The target is septation protein SpoVG.

Target sequence: MDTASVTVTTVSIIHVKNAGKLRALADVEAVFDGVVMIIQGVQVRADGKSTEVSLPTYRAPDGSWRPAIILPDEIKEAISDTVIAAGLEAGILRVKEESLAEQCMKAEPDPR

Starting minibinder sequence: NEEEKRRHRRRLRRELSHSRKGVTFIMDVDLIKDVDGLDVDLDVEIKGKPSKAQRRRLLRIAMIMLRRIVRRFLRKVKEEEQ

The two are predicted to dock like this:
């Protein structure tokens, strides 16, 4: 799928406290061929080892959680990237990035 | 030639800034992995008028995101070579 015409930005991000690994909720704007979609409730979970971005879900009548929106993988990756960058800019996310930087410096025996 | 067939490439474009301040920071990334190594080409475009501090912060975030993008790409290359 060609995503060159899709612009994805984070329009808001809030810090979530006292919710375990859930660190942030973000609203994302996707503009596809002039059509604007606002995707609300994108979740950021982090535990110091990994950061995961999840699209919103809803509770089905059978009690299961199901996706509220289904998107191509390339668009999901773009959403994840912009939301993580927004979390970094807001100071909500920081631990994963520092650990990665340290790992890169330690594991850099040759420049490539 | 089998080594040429094991070449992997990814191109992507990411907007990294919020639009709340009228500043847009875009990174274009082109990644090529073959038996000789990894080639990374990064191009950065900034629209608007960021402060010097905001520019430095956006560039730091871009480098963090670049490393994340590279790691994700290399993981996918490894999975495909399985």
């Amino acid at each position: 799928m060609d995503t060159a015409s899709v612009t994805v930005t984070t329009v808001s991000i809030i810090h979530v406290k006292n919710a375990g690994k859930l660190r942030a909720l973000a609203d994302v704007e996707a503009v596809f061929d002039g059509v604007v979609m606002i995707i609300q409730g994108v979740q950021v979970r982090a535990d110091g080892k990994s950061t995961e971005v999840s699209l919103p879900t809803y509770r089905a009548p059978d009690g299961s959680w199901r996706p509220a929106i289904i998107l191509p993988d390339e668009i999901k990756e773009a959403i994840s990237d912009t939301v993580i960058a927004a979390g970094l800019e807001a100071g909500i996310l920081r631990v994963k990035e520092e650990s990665l930087a340290e790992q890169c410096m330690k594991a850099e025996p040759d420049p490539r | 030639n089998e080594e040429e067939k094991r070449r992997h490439r990814r191109r992507l474009r990411r907007e990294l800034s919020h639009s709340r301040k009228g500043v847009t920071f875009i990174m274009d990334v082109d990644l090529i992995k073959d038996v000789d190594g990894l080639d990374v080409d990064l191009d950065v475009e900034i629209k608007g008028k960021p402060s010097k501090a905001q520019r430095r912060r956006l560039l730091r975030i871009a480098m963090i995101m670049l490393r994340r993008i590279v790691r994700r790409f290399l993981r996918k290359v490894k999975e495909e070579e399985q």

All structures and binding changes described here are computed predictions, and none has been confirmed by measurement.

## Mutant 1: R14->Y

The starting design is the first parent. R14, on its first strand, lies against target A78 and forms a salt bridge with target D81. In this binder, R14->Y is predicted to reduce binding.

The tyrosine touches target V8, D81 and T82, while binder R68 leaves target I84 and pairs with D81. A rigid, bulky ring may fit this spot poorly and disturb its neighbors. The parent stays as it is.

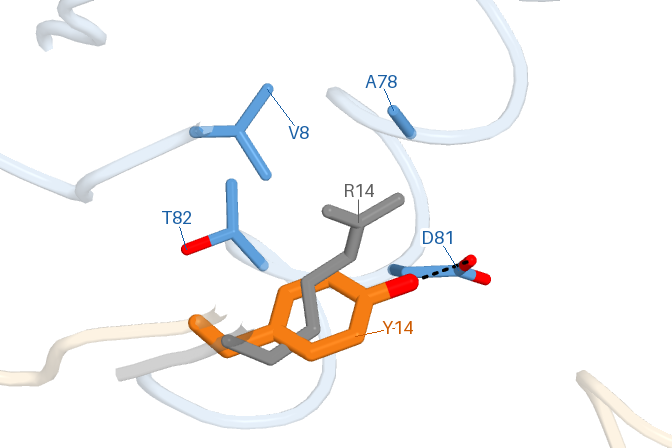
R14->Y near target V8, A78, D81 and T82, with the parent overlaid on the new pose, the old side chain gray, the new one orange and target residues blue. Only one of the repeated predictions is pictured each time, with dashes for its possible hydrogen bonds; the text counts only contacts that most of the models share.

## Mutant 2: V40->D + I64->L

Binder V40, on the third strand, only grazes target R112, while I64, on the second helix, rests against target L88. When V40->D + I64->L is introduced into the parent, predicted binding declines sharply.

No reliable bound arrangement emerges. Aspartate is a poor strand former, and leucine may fit L88 differently, but the two effects cannot be separated. Both mutations are dropped.

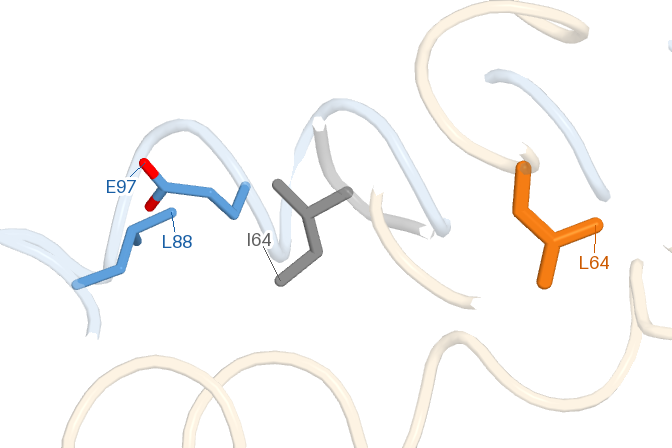
I64->L near target L88 and E97, with the mutant overlaid on the parent's pose.

## Mutant 3: R68->Y

R68, on the binder's second helix, leans on target I84. R68->Y makes predicted binding little different.

The tyrosine keeps the I84 contact and adds a hydrogen bond to target S80. Its ring probably substitutes for the nonpolar stem of arginine without a net gain. The parent retains R68.

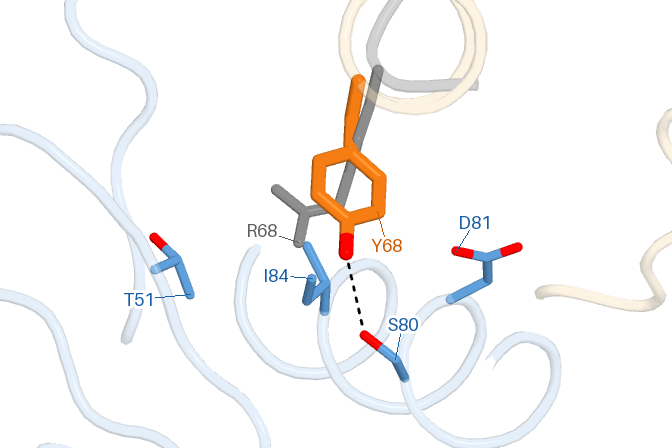
R68->Y with target T51, S80, D81 and I84.

## Mutant 4: E15->N + R20->V

Both positions lie on the binder's first strand. E15 touches target T9 and makes a backbone hydrogen bond to target T82, while R20 has no consistent partner in this parent. If E15->N + R20->V is introduced, binding is expected to weaken greatly.

The mutant cannot be placed on the target with confidence. Asparagine may destabilize the strand, and valine removes a positive charge from a binder facing an acidic surface. Either could be responsible, and neither is kept.

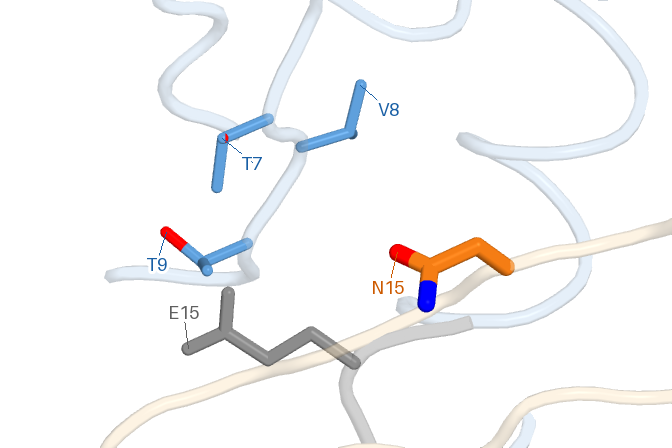
E15->N near target T7, V8 and T9, with the mutant superimposed on the parent's pose.

## Mutant 5: I64->H

Binder I64 makes a nonpolar contact from the second helix to target L88. In this binder, I64->H reduces modelled binding.

Histidine still reaches L88, but the binder shifts: its E15 loses target T9 and T82, while its H18 meets target E89 and its R68 bonds to target S80. A polar ring is probably a poorer partner for leucine than an aliphatic side chain is. I64 stays.

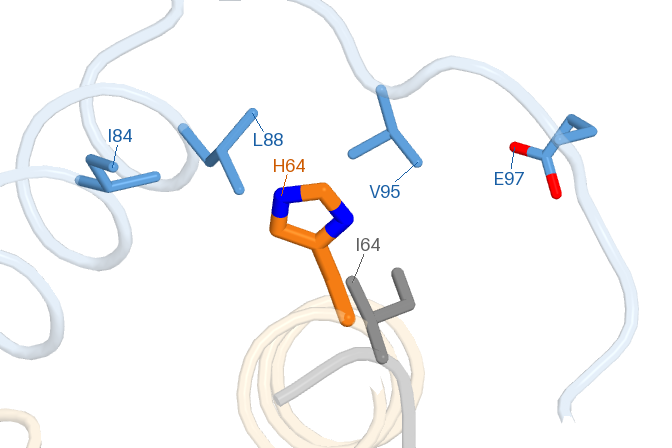
I64->H with target I84, L88, V95 and E97.

## Mutant 6: L16->E

L16, on the binder's first strand, sits against A85 in the target's helix. When L16->E is introduced into the parent, computed binding falls steeply.

The complex has no dependable pose. The likely cost is burying a carboxylate against a nonpolar patch, on a helix that already carries several negative charges. The mutation is discarded.

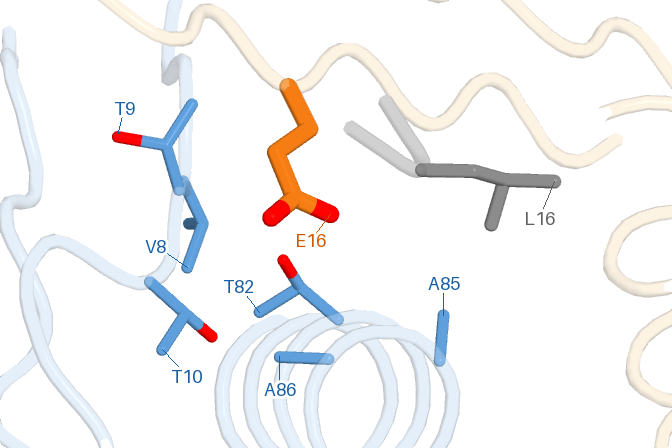
L16->E among target V8, T9, T10, T82, A85 and A86, with the mutant placed on the parent's pose.

## Mutant 7: M65->Y

M65 reaches from the binder's second helix to target D81, I84 and A85. M65->Y makes predicted binding much weaker.

The binder's position becomes uncertain, so no new contacts can be assigned. The space between the two helices is plausibly too tight for a large ring with a polar tip. The parent is unchanged.

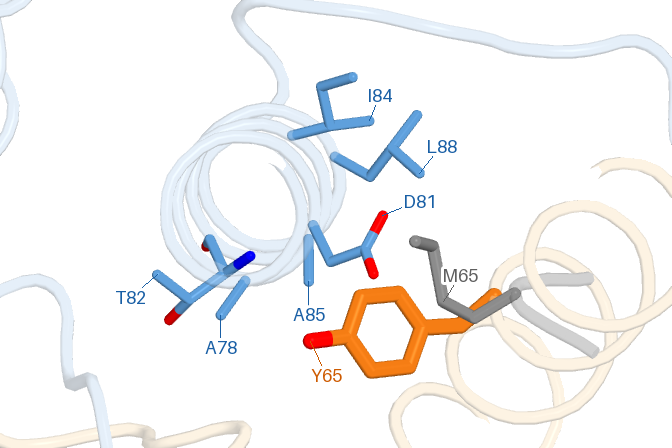
M65->Y with target A78, D81, T82, I84, A85 and L88.

## Mutant 8: N1->Q

N1 begins the binder's opening loop and makes no lasting contact with the target. If N1->Q is introduced, binding is expected to stay about the same.

Glutamine finds no partner either, as is reasonable for an exchange of similar amides away from the interface. The mutation is not carried forward.

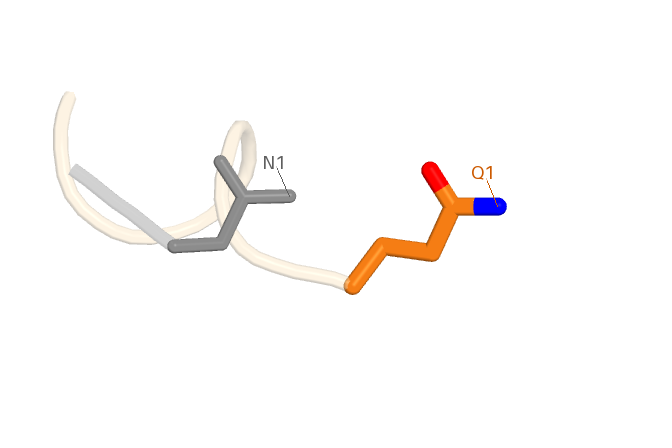
N1->Q with the parent overlaid on the new pose and no target residue near enough to draw.

## Mutant 9: K33->F

K33, on the binder's second strand, has no regular contact with the target. In this binder, K33->F is predicted to boost binding.

Phenylalanine does not engage the target either. Elsewhere, binder H18 gains contact with target E89, and binder E15 loses its backbone hydrogen bond to target T82. These changes do not clearly explain the gain, which may come indirectly through the binder's own fold. This mutant becomes the parent.

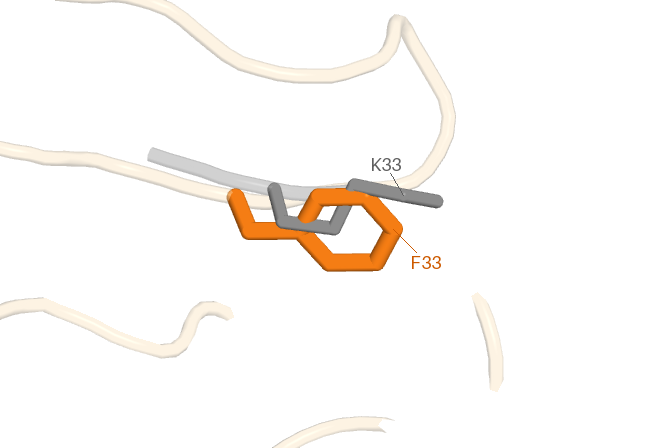
K33->F with the earlier binder superimposed on the new pose and no target residue within drawing range.

## Mutant 10: H18->Y

In the new parent, H18 on the first strand lies over target A85, A86 and E89. When H18->Y is introduced, predicted binding to the target declines.

Tyrosine keeps A86 and E89 and reaches target T10, but gives up A85. Accommodating its hydroxyl and extra length may pull the ring off part of the alanine patch. The mutation is set aside.

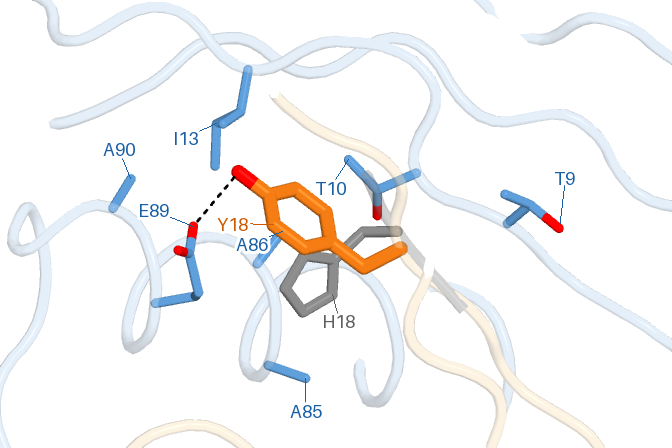
H18->Y with target T9, T10, I13, A85, A86, E89 and A90.

## Mutant 11: R20->E

Binder R20, on the first strand, now touches target E89 and A90 and forms a salt bridge with E89. R20->E makes modelled binding far weaker.

The new glutamate sits close to E89, placing like charges side by side. Turning an attraction into a repulsion is the likely cause of the loss, and the parent keeps R20.

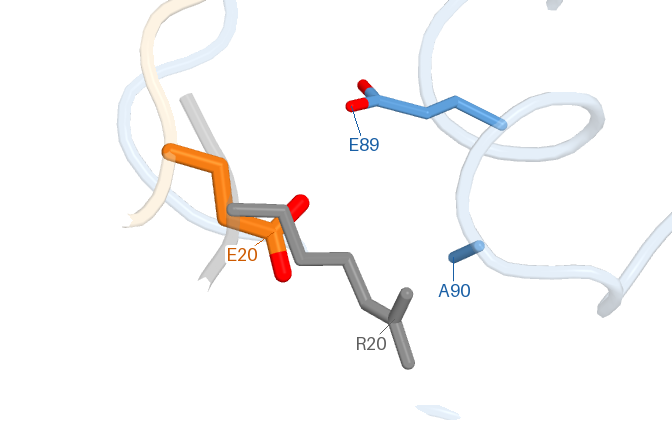
R20->E with target E89 and A90.

## Mutant 12: R72->K

R72, on the binder's second helix, lies along target E77 and forms salt bridges with both E77 and D81. If R72->K is introduced, binding is predicted to weaken severely.

Although the charge is preserved, no convincing complex results. Arginine's longer reach and broad guanidinium group probably let it span acids a helical turn apart, which lysine's amine does less easily. R72 remains.

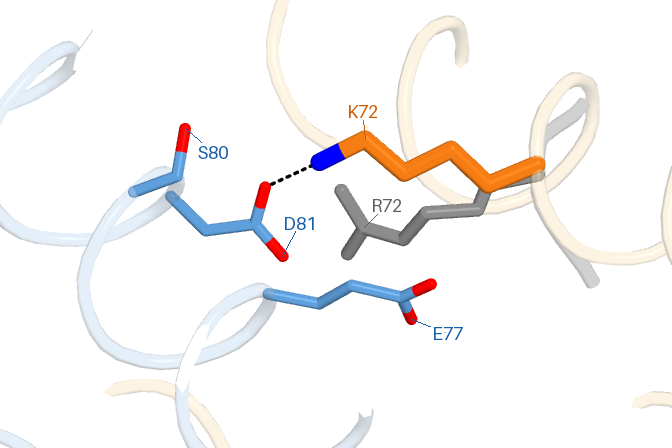
R72->K with target E77, S80 and D81.

## Mutant 13: R9->Y

R9 sits in a binder loop and just brushes target M1. In this binder, R9->Y does not appreciably alter predicted binding.

Tyrosine makes no persistent contact, which suggests that the glancing touch on the target's terminus contributes little. The mutation is not adopted.

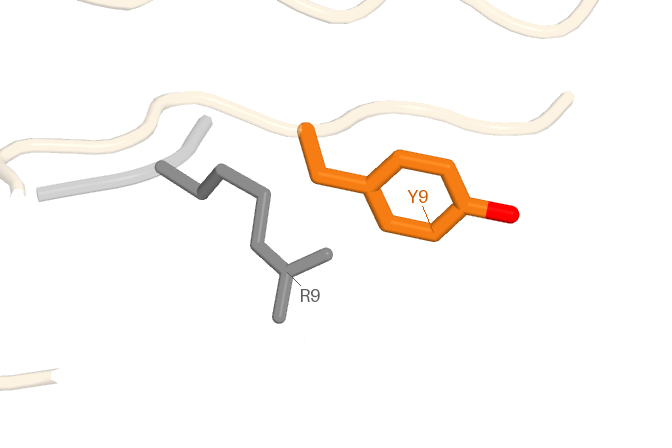
R9->Y with the parent overlaid on the new pose and no target residue close enough to show.

## Mutant 14: H18->F + M65->I

On the binder's first strand, H18 covers target A85, A86 and E89; on its second helix, M65 meets target D81, I84 and A85. When H18->F + M65->I is introduced into the parent, computed binding improves.

F18 keeps the histidine's partners and adds target T10, I65 keeps those of methionine, and binder R68 gains a hydrogen bond to target S80. Unlike tyrosine at position 18, phenylalanine stays on A85, perhaps because it has no hydroxyl to accommodate. Isoleucine may fill the space at position 65 with less flexibility than methionine and less bulk than tyrosine. Neither mutation is tested alone, so the gain belongs to the pair, and both enter the parent.

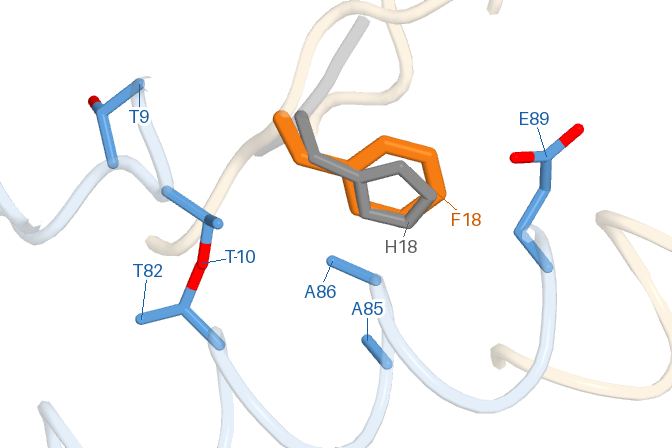
H18->F with target T9, T10, T82, A85, A86 and E89.

## Mutant 15: Q54->R

Q54, early in the binder's second helix, has no settled partner on the target. Q54->R makes essentially no difference to predicted binding.

The arginine forms a salt bridge with target E89, and binder R67 forms one with target E98. Exposed ion pairs often barely repay the cost of shedding water, and E89 already has binder partners, which may explain the lack of benefit. Q54 is retained.

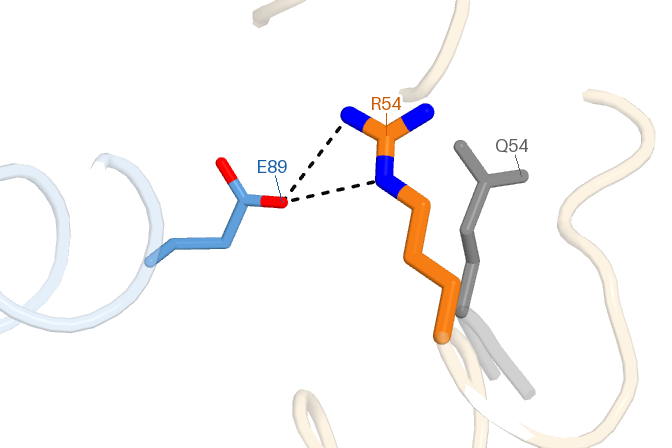
Q54->R with target E89.

## Mutant 16: R14->Q

In the current parent, R14 on the first strand only skims target V6, E74 and A78, and no longer has its original salt bridge to target D81. If R14->Q is introduced, binding is expected to improve.

Glutamine settles against A78 and hydrogen bonds to D81. Binder R13 gains contact with target S5, while binder R68 loses its bond to target S80. A smaller, flexible polar side chain seems to fit here better than either arginine or tyrosine. The mutation is kept.

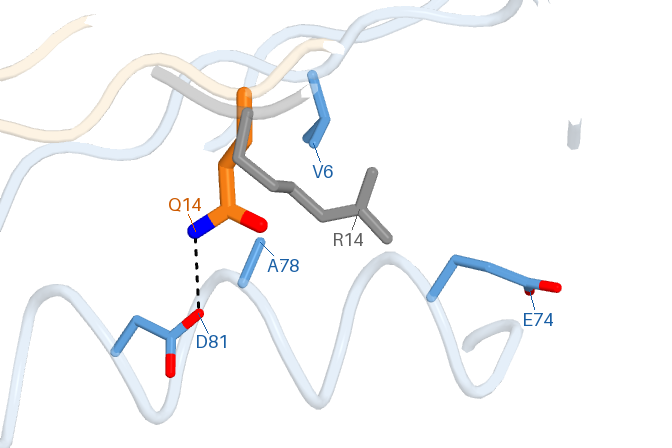
R14->Q with target V6, E74, A78 and D81.

## The final design

The best design carries R14->Q + H18->F + K33->F + M65->I. It is predicted to bind far better than the starting design, and its interface is modelled with confidence.

Final sequence: NEEEKRRHRRRLRQELSFSRKGVTFIMDVDLIFDVDGLDVDLDVEIKGKPSKAQRRRLLRIAMIILRRIVRRFLRKVKEEEQ

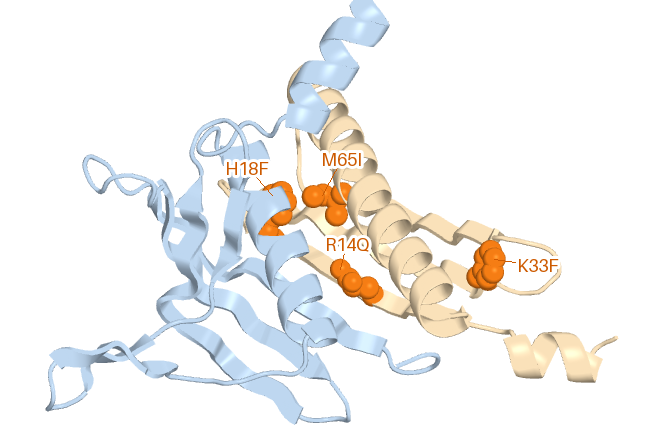
The final complex, with the target pale blue, the binder pale orange and side chains that differ from the start shown as orange spheres.

## What SpoVG wants from a binder

The predictions favor a binder that pairs a strand with the target's first strand and lays a helix along target E77 to E89. In the final model, binder R13, E15 and S17 make backbone hydrogen bonds along target V6, V8 and T10, so this segment should probably keep its strand character. Within it, binder position 14 does best with glutamine, facing target A78 and D81.

The center favors nonpolar side chains of the appropriate size. Binder L16 lies against target D81 and T82, and F18 covers target A85 and A86, while binder I61, I64 and I65 cover target I84, A85 and L88. F18 and I65 are supported only as a pair, and I61 only by its contacts. The predictions argue against glutamate at binder position 16, histidine at 64, and tyrosine at 14, 18 or 65, although tyrosine is tolerated at 68.

The acids flanking this center favor arginine: binder R72 for target E77 and D81, and binder R20 for target E89. Lysine at 72 and glutamate at 20 both carry large predicted penalties. Binder R57 and K76 also engage these flanks but are untested. An added salt bridge from binder position 54 brings no clear predicted gain, nor do the loop mutations at 1 and 9, whereas phenylalanine at 33 is favored despite having no steady hold on the target.